An arginine on a helix, flanked by acidic and nonpolar side chains, marked the site examined on the target, a PqqD family protein. The binder was a nanobody with three variable loops, CDR1 to CDR3.

Target sequence: MEVTKMQISGVAKVATTADGKTVLEVAGRPAFELNRVALSIWTRLEAGQSPEEISAQIASEFKAPEELAARDVTRFIKKLKDNLLVYDEN

Starting nanobody: QVQLQESGGGLVQPGGSLRLSCAASGSISSIYDMGWYRQVPGKERELVATIDDDGDTIFADSARGRFTISRGNAKNTVYLQMNNLKPEDTAVYYCWSRKDFYSPEETWGQGTQVTVSS

Modelled complex:
Amino acid sequence: MEVTKMQISGVAKVATTADGKTVLEVAGRPAFELNRVALSIWTRLEAGQSPEEISAQIASEFKAPEELAARDVTRFIKKLKDNLLVYDEN
Amino acid sequence: QVQLQESGGGLVQPGGSLRLSCAASGSISSIYDMGWYRQVPGKERELVATIDDDGDTIFADSARGRFTISRGNAKNTVYLQMNNLKPEDTAVYYCWSRKDFYSPEETWGQGTQVTVSS
């Protein structure tokens, strides 16, 4: 039975640019910008939380309906997987 | 750049209905989802309903079952049908659009007042 735990890539790091933006860097180069929600999702992925746990906590943190939070979390994780920054744990 | 223009607000008695419209202009091909937030003075804006480019909808608990949201044929207009309105629904309603949450470019309309009072 597949468990939805996730691992982050060791080459991905959060950084702050000179103009104050939060970005994900891959091997020292900026990949894409993170807003407050995306950063919170990334931080919780780093902490080993599952997508389901992250969705509930994002909804609570940002006072959003759980369905909207779950859709956003799912789509962000897909973007991370498509960029090889996150993968499923076996 | 996207601009949003709301219409359809007004005064209605409890139990009544209103239909809000929002027209988007500008770079509308970049819109991912559209929807409605509302704000009571002194409080934060709260989500009412959204509809994405696939037609999937999300409603706040307070709106579920009473409100419906739809998107026009060209997908540059969104409608909020509000039925069985209650005094608690009194607020300024804002049209909202978004490209994506992880590369955020939110756009807000100017707001339209909805007042539910006898």
């Amino acid at each position: 039975m597949e468990v939805t735990k996730m691992q982050i890539s060791g080459v991905a790091k959060v950084a702050t640019t000179a103009d104050g933006k939060t970005v994900l860097e891959v091997a020292g180069r900026p990949a894409f910008e993170l807003n407050r929600v995306a950063l919170s999702i990334w931080t919780r992925l780093e902490a080993g939380q599952s997508p389901e746990e992250i969705s509930a906590q994002i909804a609570s943190e940002f006072k959003a309906p759980e369905e909207l939070a779950a859709r956003d979390v799912t789509r962000f994780i897909k973007k991370l997987k498509d960029n090889l920054l996150v993968y499923d744990e076996n | 750049q996207v601009q949003l223009q709301e219409s359809g607000g007004g005064l209605v008695q409890p139990g009544g209905s209103l239909r809000l419209s929002c027209a988007a202009s500008g770079s509308i091909s970049s819109i991912y989802d559209m929807g409605w937030y509302r704000q009571v003075p002194g409080k934060e804006r709260e989500l009412v309903a959204t509809i994405d480019d696939d037609g999937d909808t999300i409603f706040a608990d307070s709106a579920r079952g009473r409100f419906t949201i739809s998107r026009g044929n060209a997908k540059n207009t969104v409608y909020l049908q509000m039925n069985n309105l209650k005094p608690e629904d009194t607020a300024v309603y804002y049209c909202w659009s978004r490209k994506d949450f992880y590369s955020p470019e939110e756009t807000w309309g100017q707001g339209t007042q909805v007042t539910v009072s006898s």

Residues were numbered sequentially along each chain. All structures and changes in binding were computed, and none was confirmed by measurement. Each candidate was compared with the reference, the best design up to that point, and its mutations were carried forward only if it became the new reference.

## Candidate 1

Our model estimated that Tyr32→Leu + Asp52→Pro + Asp56→Lys + Arg98→Leu diminished binding. The mutations removed a ring from CDR1, two acids from CDR2 and a positive charge from CDR3. Neither this candidate nor the starting nanobody could be placed reliably on the target, so contacts offered no explanation.

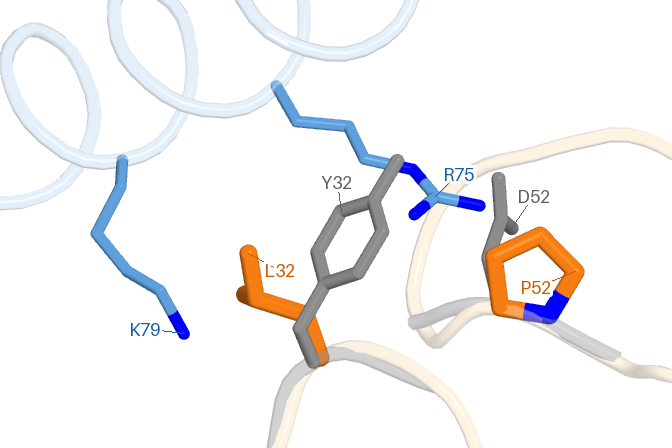
Tyr32→Leu and Asp52→Pro near target Arg75 and Lys79, with the old binder overlaid on the new pose (old side chains gray, new ones orange, target residues blue). The close-ups each come from a single predicted structure, whose polar contacts are dashed; the text follows the consensus of the predictions, so the two can differ.

## Candidate 2

Arg98→Lys amounted to a predicted downgrade. Lysine kept the positive charge in CDR3 but lacked arginine's broad guanidinium group. With both poses uncertain, the loss could not be traced to an interaction.

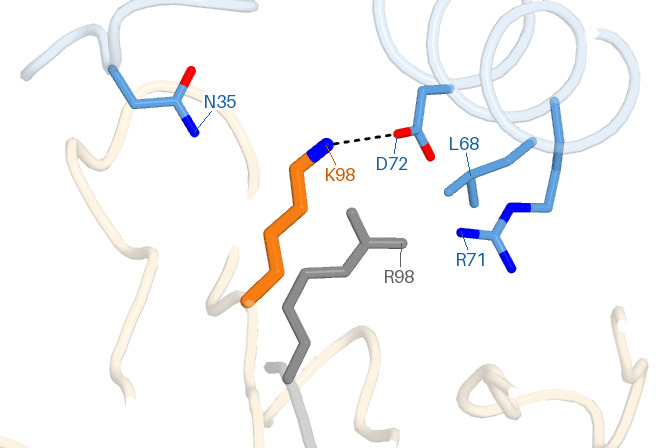
Arg98→Lys beside target Asn35, Leu68, Arg71 and Asp72.

## Candidate 3

For Arg98→His, the computed verdict was detrimental. Histidine is shorter than arginine and mostly uncharged, but again no dependable pose showed which difference mattered.

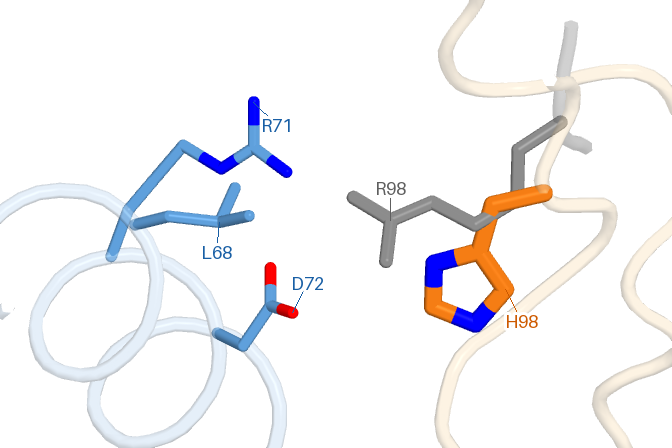
Arg98→His beside target Leu68, Arg71 and Asp72.

## Candidate 4

The model estimated that Thr50→Ile + Asp52→Asn + Ile58→Tyr + Tyr102→Leu weakened binding. CDR2 became bulkier and less acidic, while CDR3 lost a ring. The binding geometry remained unresolved, and the starting nanobody stayed the reference.

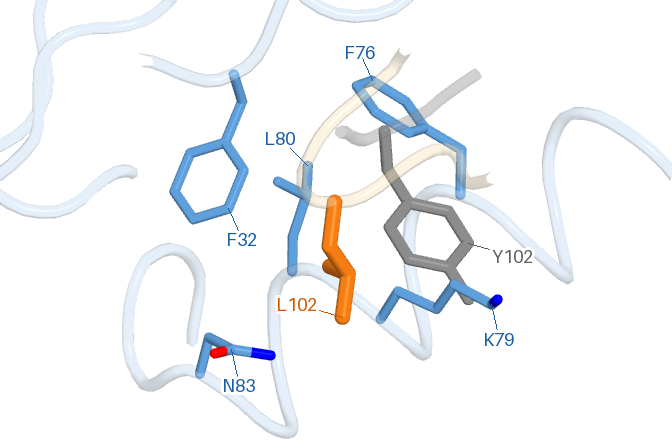
Tyr102→Leu near target Phe32, Phe76, Lys79 and Leu80, with the old binder overlaid on the new pose.

## Candidate 5

Pro104→Gln represented a predicted upgrade to binding. A credible pose emerged, in which this CDR3 glutamine lay against target Val37 and Phe62. Proline restricts the backbone and lacks an amide hydrogen, so its replacement may have let the loop settle onto the target, although the new side chain could also have contributed. This candidate became the reference.

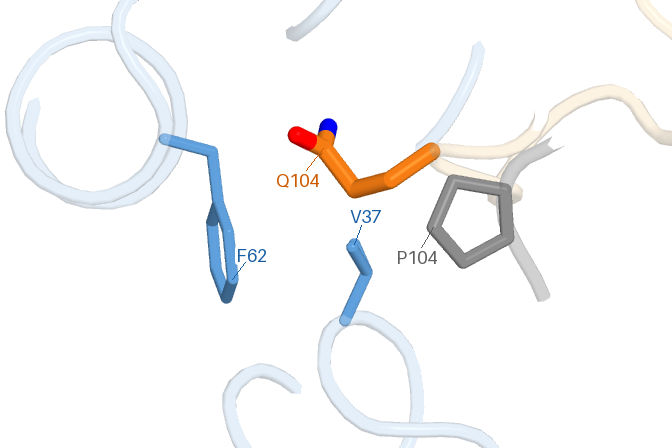
Pro104→Gln near target Val37 and Phe62, with the old binder overlaid on the new pose.

## Candidate 6

The Asp54→Glu + Ile58→Leu + Phe101→Tyr + Gln104→Pro variant was computed to be detrimental. In CDR2, Leu58 preserved the packing against target Glu67, Leu68 and Arg71, while position 54 lost a marginal contact with target Arg75.

CDR3 changed more. Phe101 had rested on target Asp72, Arg75 and Phe76, whereas tyrosine only grazed Asp72 and Lys79. The restored proline left target Val37 and Phe62 and merely brushed Arg36. These losses plausibly outweighed a new hydrogen bond from binder Thr50 to target Arg71.

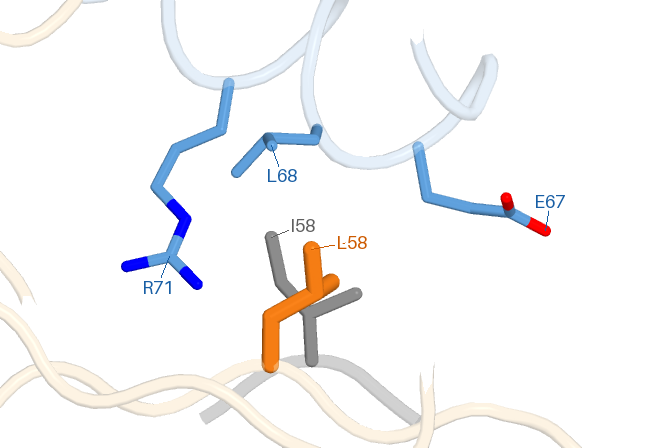
Ile58→Leu beside target Glu67, Leu68 and Arg71.

## Candidate 7

Our model estimated that Phe101→Gln greatly diminished binding. The ring that had covered target Asp72, Arg75 and Phe76 gave way to a polar amide, and the pose became uncertain. This suggested that the position needed nonpolar surface.

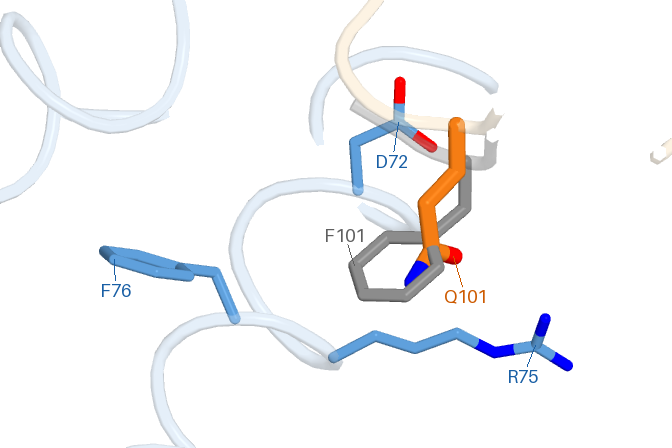
Phe101→Gln beside target Asp72, Arg75 and Phe76.

## Candidate 8

Arg98→Gln was a large predicted downgrade, with no reliable pose. In the reference, the arginine lay against target Leu68 and formed a salt bridge with Asp72, despite the like charge of nearby target Arg71. Neutral glutamine removed both attraction and repulsion, and the salt bridge and packing were apparently worth more than the relief.

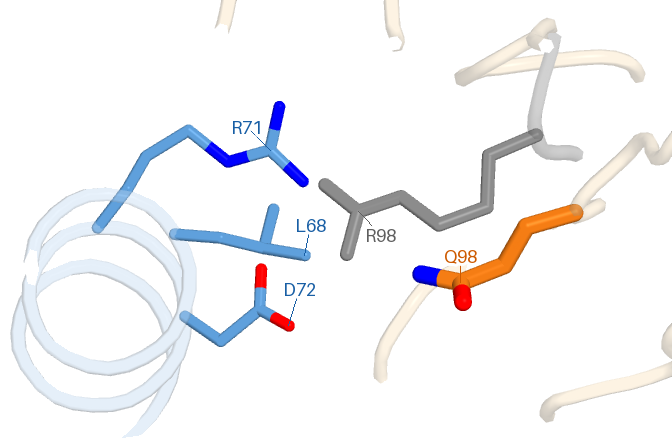
Arg98→Gln beside target Leu68, Arg71 and Asp72.

## Candidate 9

For Tyr32→Trp + Asp52→Glu + Trp96→Tyr + Ser103→Thr, the computed verdict was strongly detrimental. Binder Tyr32 had hydrogen-bonded to target Arg75, and Asp52 had formed salt bridges with target Arg71 and Arg75. Binder Trp96 had covered target Leu68, while Ser103 skimmed target Asn35. Each mutation was chemically conservative, yet together they left no settled pose, hinting that shape and reach mattered as well as chemical class.

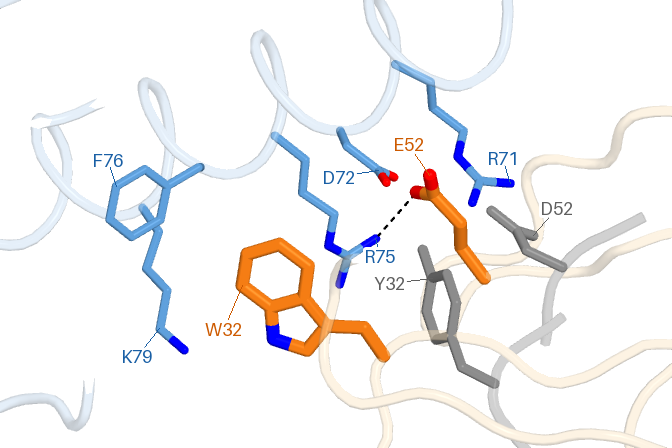
Asp52→Glu and Tyr32→Trp near target Arg71, Asp72, Arg75, Phe76 and Lys79.

## Candidate 10

The model estimated that Thr50→Gln + Ile58→Gln + Arg98→His + Phe101→Tyr sharply reduced binding. Binder Thr50 had made only light contact, but Ile58 and Phe101 had supplied packing around target Leu68 and Phe76, respectively, and Arg98 had paired with target Asp72. The candidate could not be placed with confidence. Added polarity and the lost charge were both possible causes.

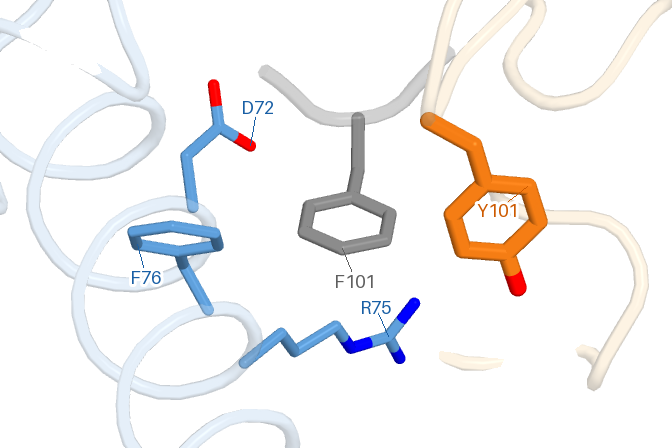
Phe101→Tyr near target Asp72, Arg75 and Phe76, with the variant overlaid on the reference pose.

## Candidate 11

Phe101→Leu amounted to a predicted downgrade. Leucine is nonpolar but smaller than the ring that had met target Asp72, Arg75 and Phe76, and the pose became unreliable. The penalty was milder than with glutamine, consistent with hydrophobicity offering partial compensation in this version of the loop.

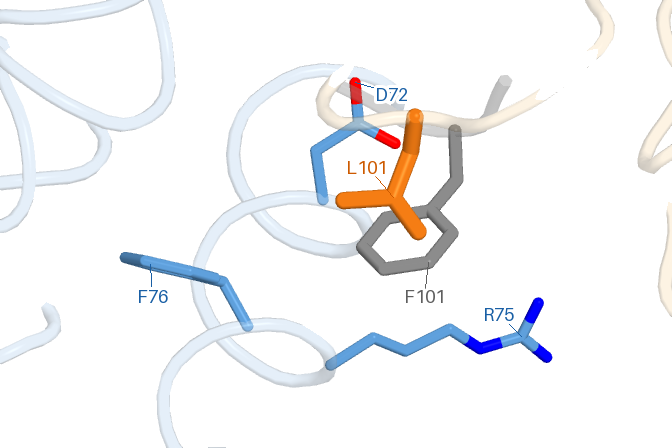
Phe101→Leu beside target Asp72, Arg75 and Phe76.

## Candidate 12

The Asp33→Asn + Asp52→Val + Arg98→Tyr + Phe101→Trp variant was computed to be strongly detrimental. It removed the charges behind the salt bridges from binder Asp33 to target Arg71, Asp52 to target Arg71 and Arg75, and Arg98 to target Asp72. No trustworthy pose remained. Lost charge pairing was a likely cause, though the larger ring at position 101 may have added to it.

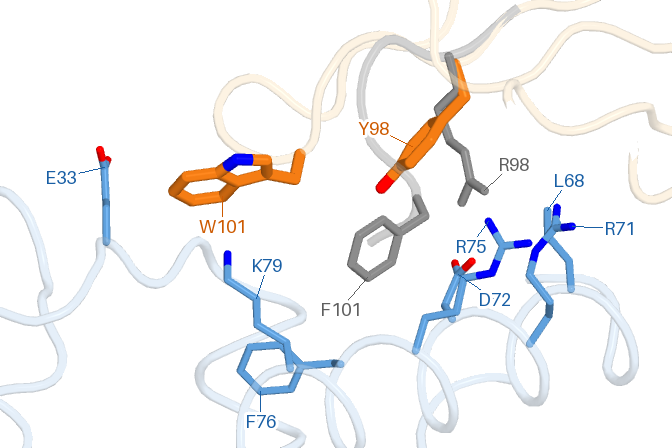
Phe101→Trp and Arg98→Tyr near target Leu68, Arg71, Asp72, Arg75 and Phe76, with the variant overlaid on the reference pose.

## Candidate 13

Our model estimated that Ser103→Ala diminished binding. With or without its hydroxyl, this CDR3 residue only brushed target Asn35, and binder Tyr32 gained packing against target Arg75. The contacts did not explain the decline, and candidate 5 remained the reference.

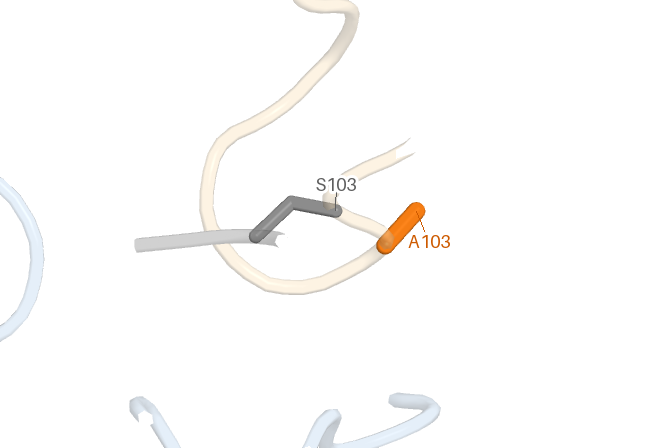
Ser103→Ala with the old binder overlaid on the new pose and no target residue close enough to be drawn.

## Candidate 14

Asp100→Leu + Phe101→Leu + Tyr102→His + Ser103→Leu represented a large predicted upgrade. Binder Asp100 had lacked a stable partner, whereas Leu100 lay against target Asp72 and Arg75. Leu101 gave up the ring's contact with target Arg75, kept Asp72 and Phe76, and reached Val37 and Ala38, while its backbone hydrogen-bonded to target Asn35 and Asp72. Leu103 replaced a glancing serine contact with packing on a nonpolar patch of target Val37, Phe62, Ala64 and Ala69. His102 only grazed the target, losing tyrosine's backbone hydrogen bond to target Asn35 and its packing on Asn35, Ala38 and Phe76.

Elsewhere, binder Thr50 gained a hydrogen bond to target Arg71. At target Arg75, binder Asp53 gained a salt bridge, Asp56 lost one, and Tyr32 switched from hydrogen bonding to packing. Binder Leu47 lost contact with target Pro65.

Better coverage of nonpolar surface probably drove the gain, but no single mutation could be credited. Phe101→Leu had been unfavorable alone, so its new neighbors either changed its fit or outweighed its cost. All four mutations were carried forward in the new reference.

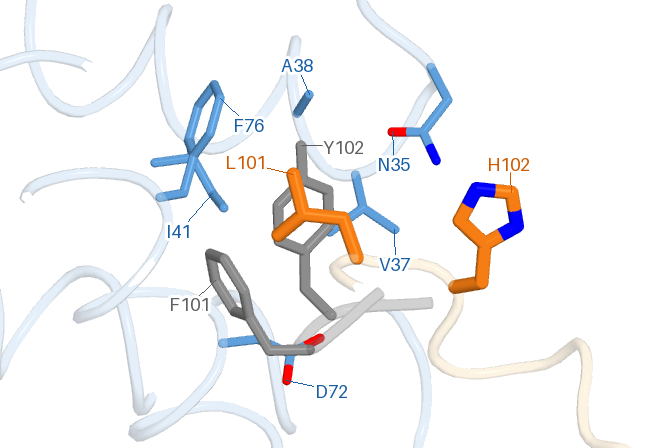
Phe101→Leu and Tyr102→His near target Asn35, Val37, Ala38, Ile41, Asp72 and Phe76, with the old binder overlaid on the new pose.

## Candidate 15

For Asp33→Lys + Asp52→Ile + Asp54→Ile + Ile58→Pro, the computed verdict was strongly detrimental. Binder Asp33 had paired with target Arg71, and Asp52 and Asp54 with target Arg75. Reversing one charge and removing the others probably undermined that attraction. Proline may also have distorted the segment where Ile58 had met target Glu67, Leu68 and Arg71. The resulting pose was too uncertain to interpret.

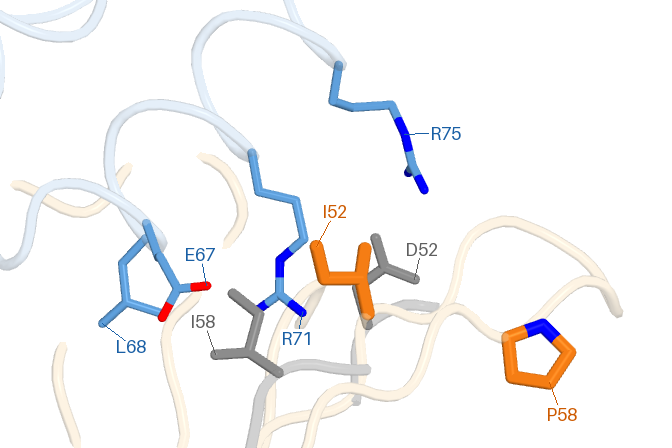
Asp52→Ile and Ile58→Pro near target Glu67, Leu68, Arg71 and Arg75, with the variant overlaid on the reference pose.

## Candidate 16

The model estimated that Asp33→Met greatly weakened binding. Methionine in CDR1 still touched target Arg71 but could not form the salt bridge. Binder Asp52 also lost its bridge to target Arg75, and Asp56 and Ile58 lost packing on target Arg71 and Glu67, respectively. New packing by binder Arg98, Leu101 and Leu103 did not compensate. This single mutation suggested that the acid at position 33 both held target Arg71 and helped keep CDR2 seated.

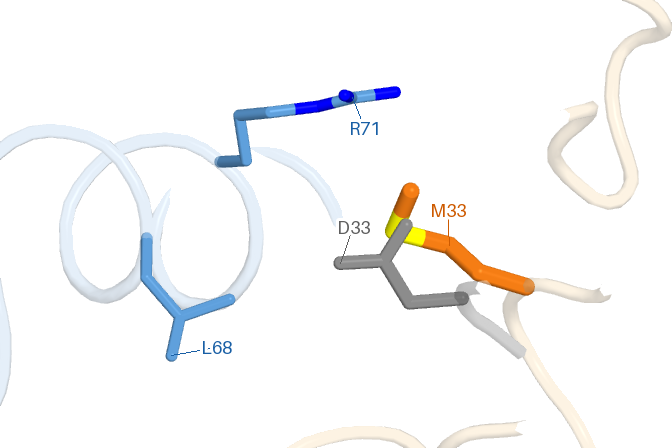
Asp33→Met beside target Leu68 and Arg71.

## Candidate 17

Tyr32→Trp + Asp53→Val + Lys99→Arg + Gln104→Tyr was a predicted downgrade. Trp32 kept the packing on target Arg75, but Val53 forfeited a salt bridge to it, and position 99 lost a faint contact with target Asp72. Tyr104 spread over target Arg36, Val37 and Phe62 without glutamine's hydrogen bond to the Phe62 backbone. Binder Asp56 and Leu101 also lost packing on target Arg71 and Ala38, respectively. The added aromatic surface apparently could not repay these losses.

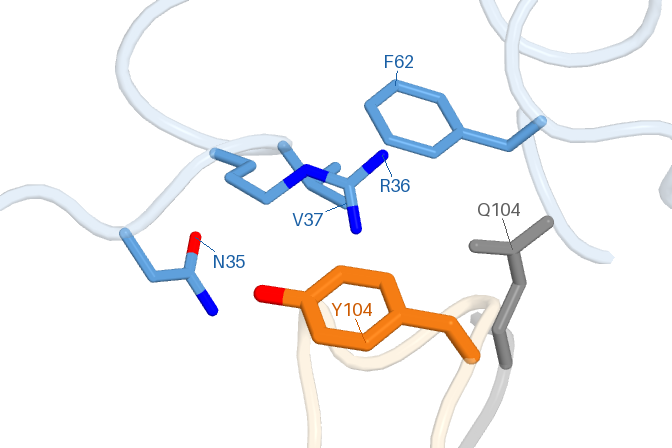
Gln104→Tyr beside target Asn35, Arg36, Val37 and Phe62.

## Candidate 18

The Asp54→Glu variant was computed to be essentially inconsequential. The longer CDR2 acid kept the salt bridge to target Arg75 and added packing against it, suggesting that this position tolerated extra length when its charge was preserved. The mutation was not retained.

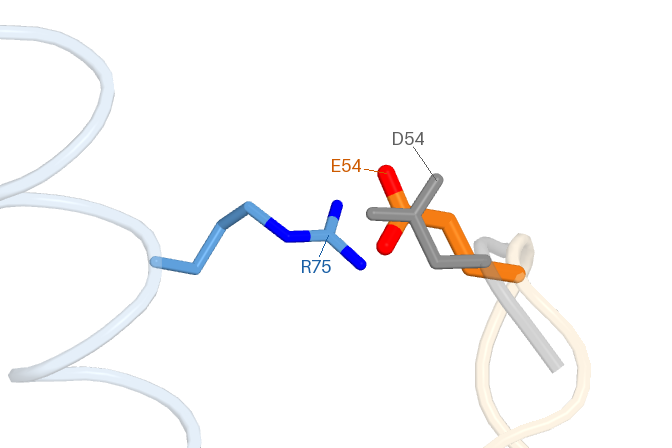
Asp54→Glu beside target Arg75.

## Candidate 19

Our model estimated that Tyr32→Thr + Asp56→Gln + Arg98→Trp + Leu101→Glu greatly diminished binding. The mutations replaced residues lying against target Arg75 and Arg71 and removed the salt bridge to target Asp72. They also put an acid where Leu101 had met target Val37, Ala38 and Phe76, next to the like charge of Asp72. That mismatch was plausibly costly, but no reliable pose emerged and the effects could not be separated.

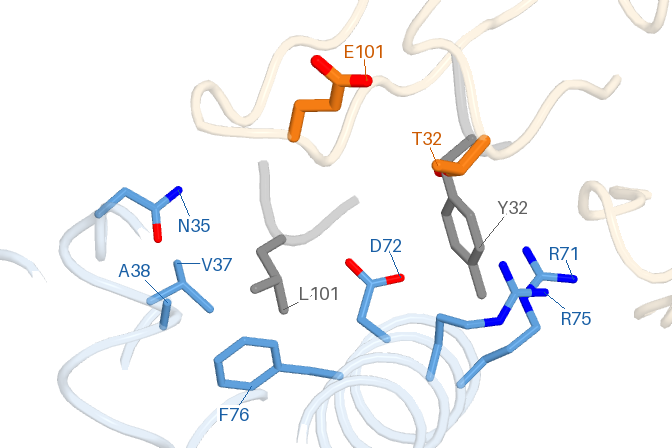
Leu101→Glu and Tyr32→Thr near target Val37, Ala38, Asp72, Arg75 and Phe76, with the variant overlaid on the reference pose.

## Overall design and target preferences

Candidate 14 was the best design, carrying Asp100→Leu + Phe101→Leu + Tyr102→His + Ser103→Leu + Pro104→Gln. It was predicted to bind far better than the starting nanobody, through an interface modelled with moderate confidence.

Final sequence: QVQLQESGGGLVQPGGSLRLSCAASGSISSIYDMGWYRQVPGKERELVATIDDDGDTIFADSARGRFTISRGNAKNTVYLQMNNLKPEDTAVYYCWSRKLLHLQEETWGQGTQVTVSS

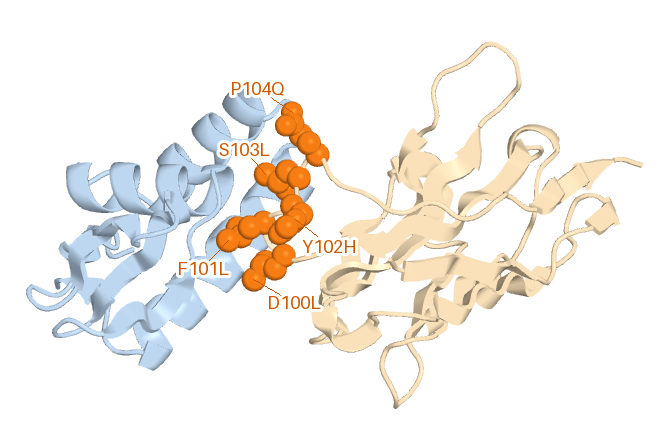
The final complex, with the target pale blue, the binder pale orange and the side chains that differ from the start as orange spheres.

The predictions favored a binder that surrounded target Arg71 and Arg75 with acids. Binder Asp33 had the clearest individual support, joined by Asp52, Asp53 and either acid at position 54. Binder Tyr32, Thr50 and Asp56 added packing or hydrogen bonds to the same arginines, while Ile58 and Trp96 covered target Leu68. In CDR3, the predictions favored Arg98 opposite target Asp72, leucines together at positions 100, 101 and 103, and Gln104 against target Phe62. Leu101 and Leu103 occupied the nonpolar surface around target Val37, Phe62 and Phe76.

The predictions disfavored removing the charge at binder position 33, replacing Arg98, placing a polar or charged side chain at 101, and proline at 104. Extra packing did not make up for lost salt bridges, and neighboring CDR3 residues were best judged as a group.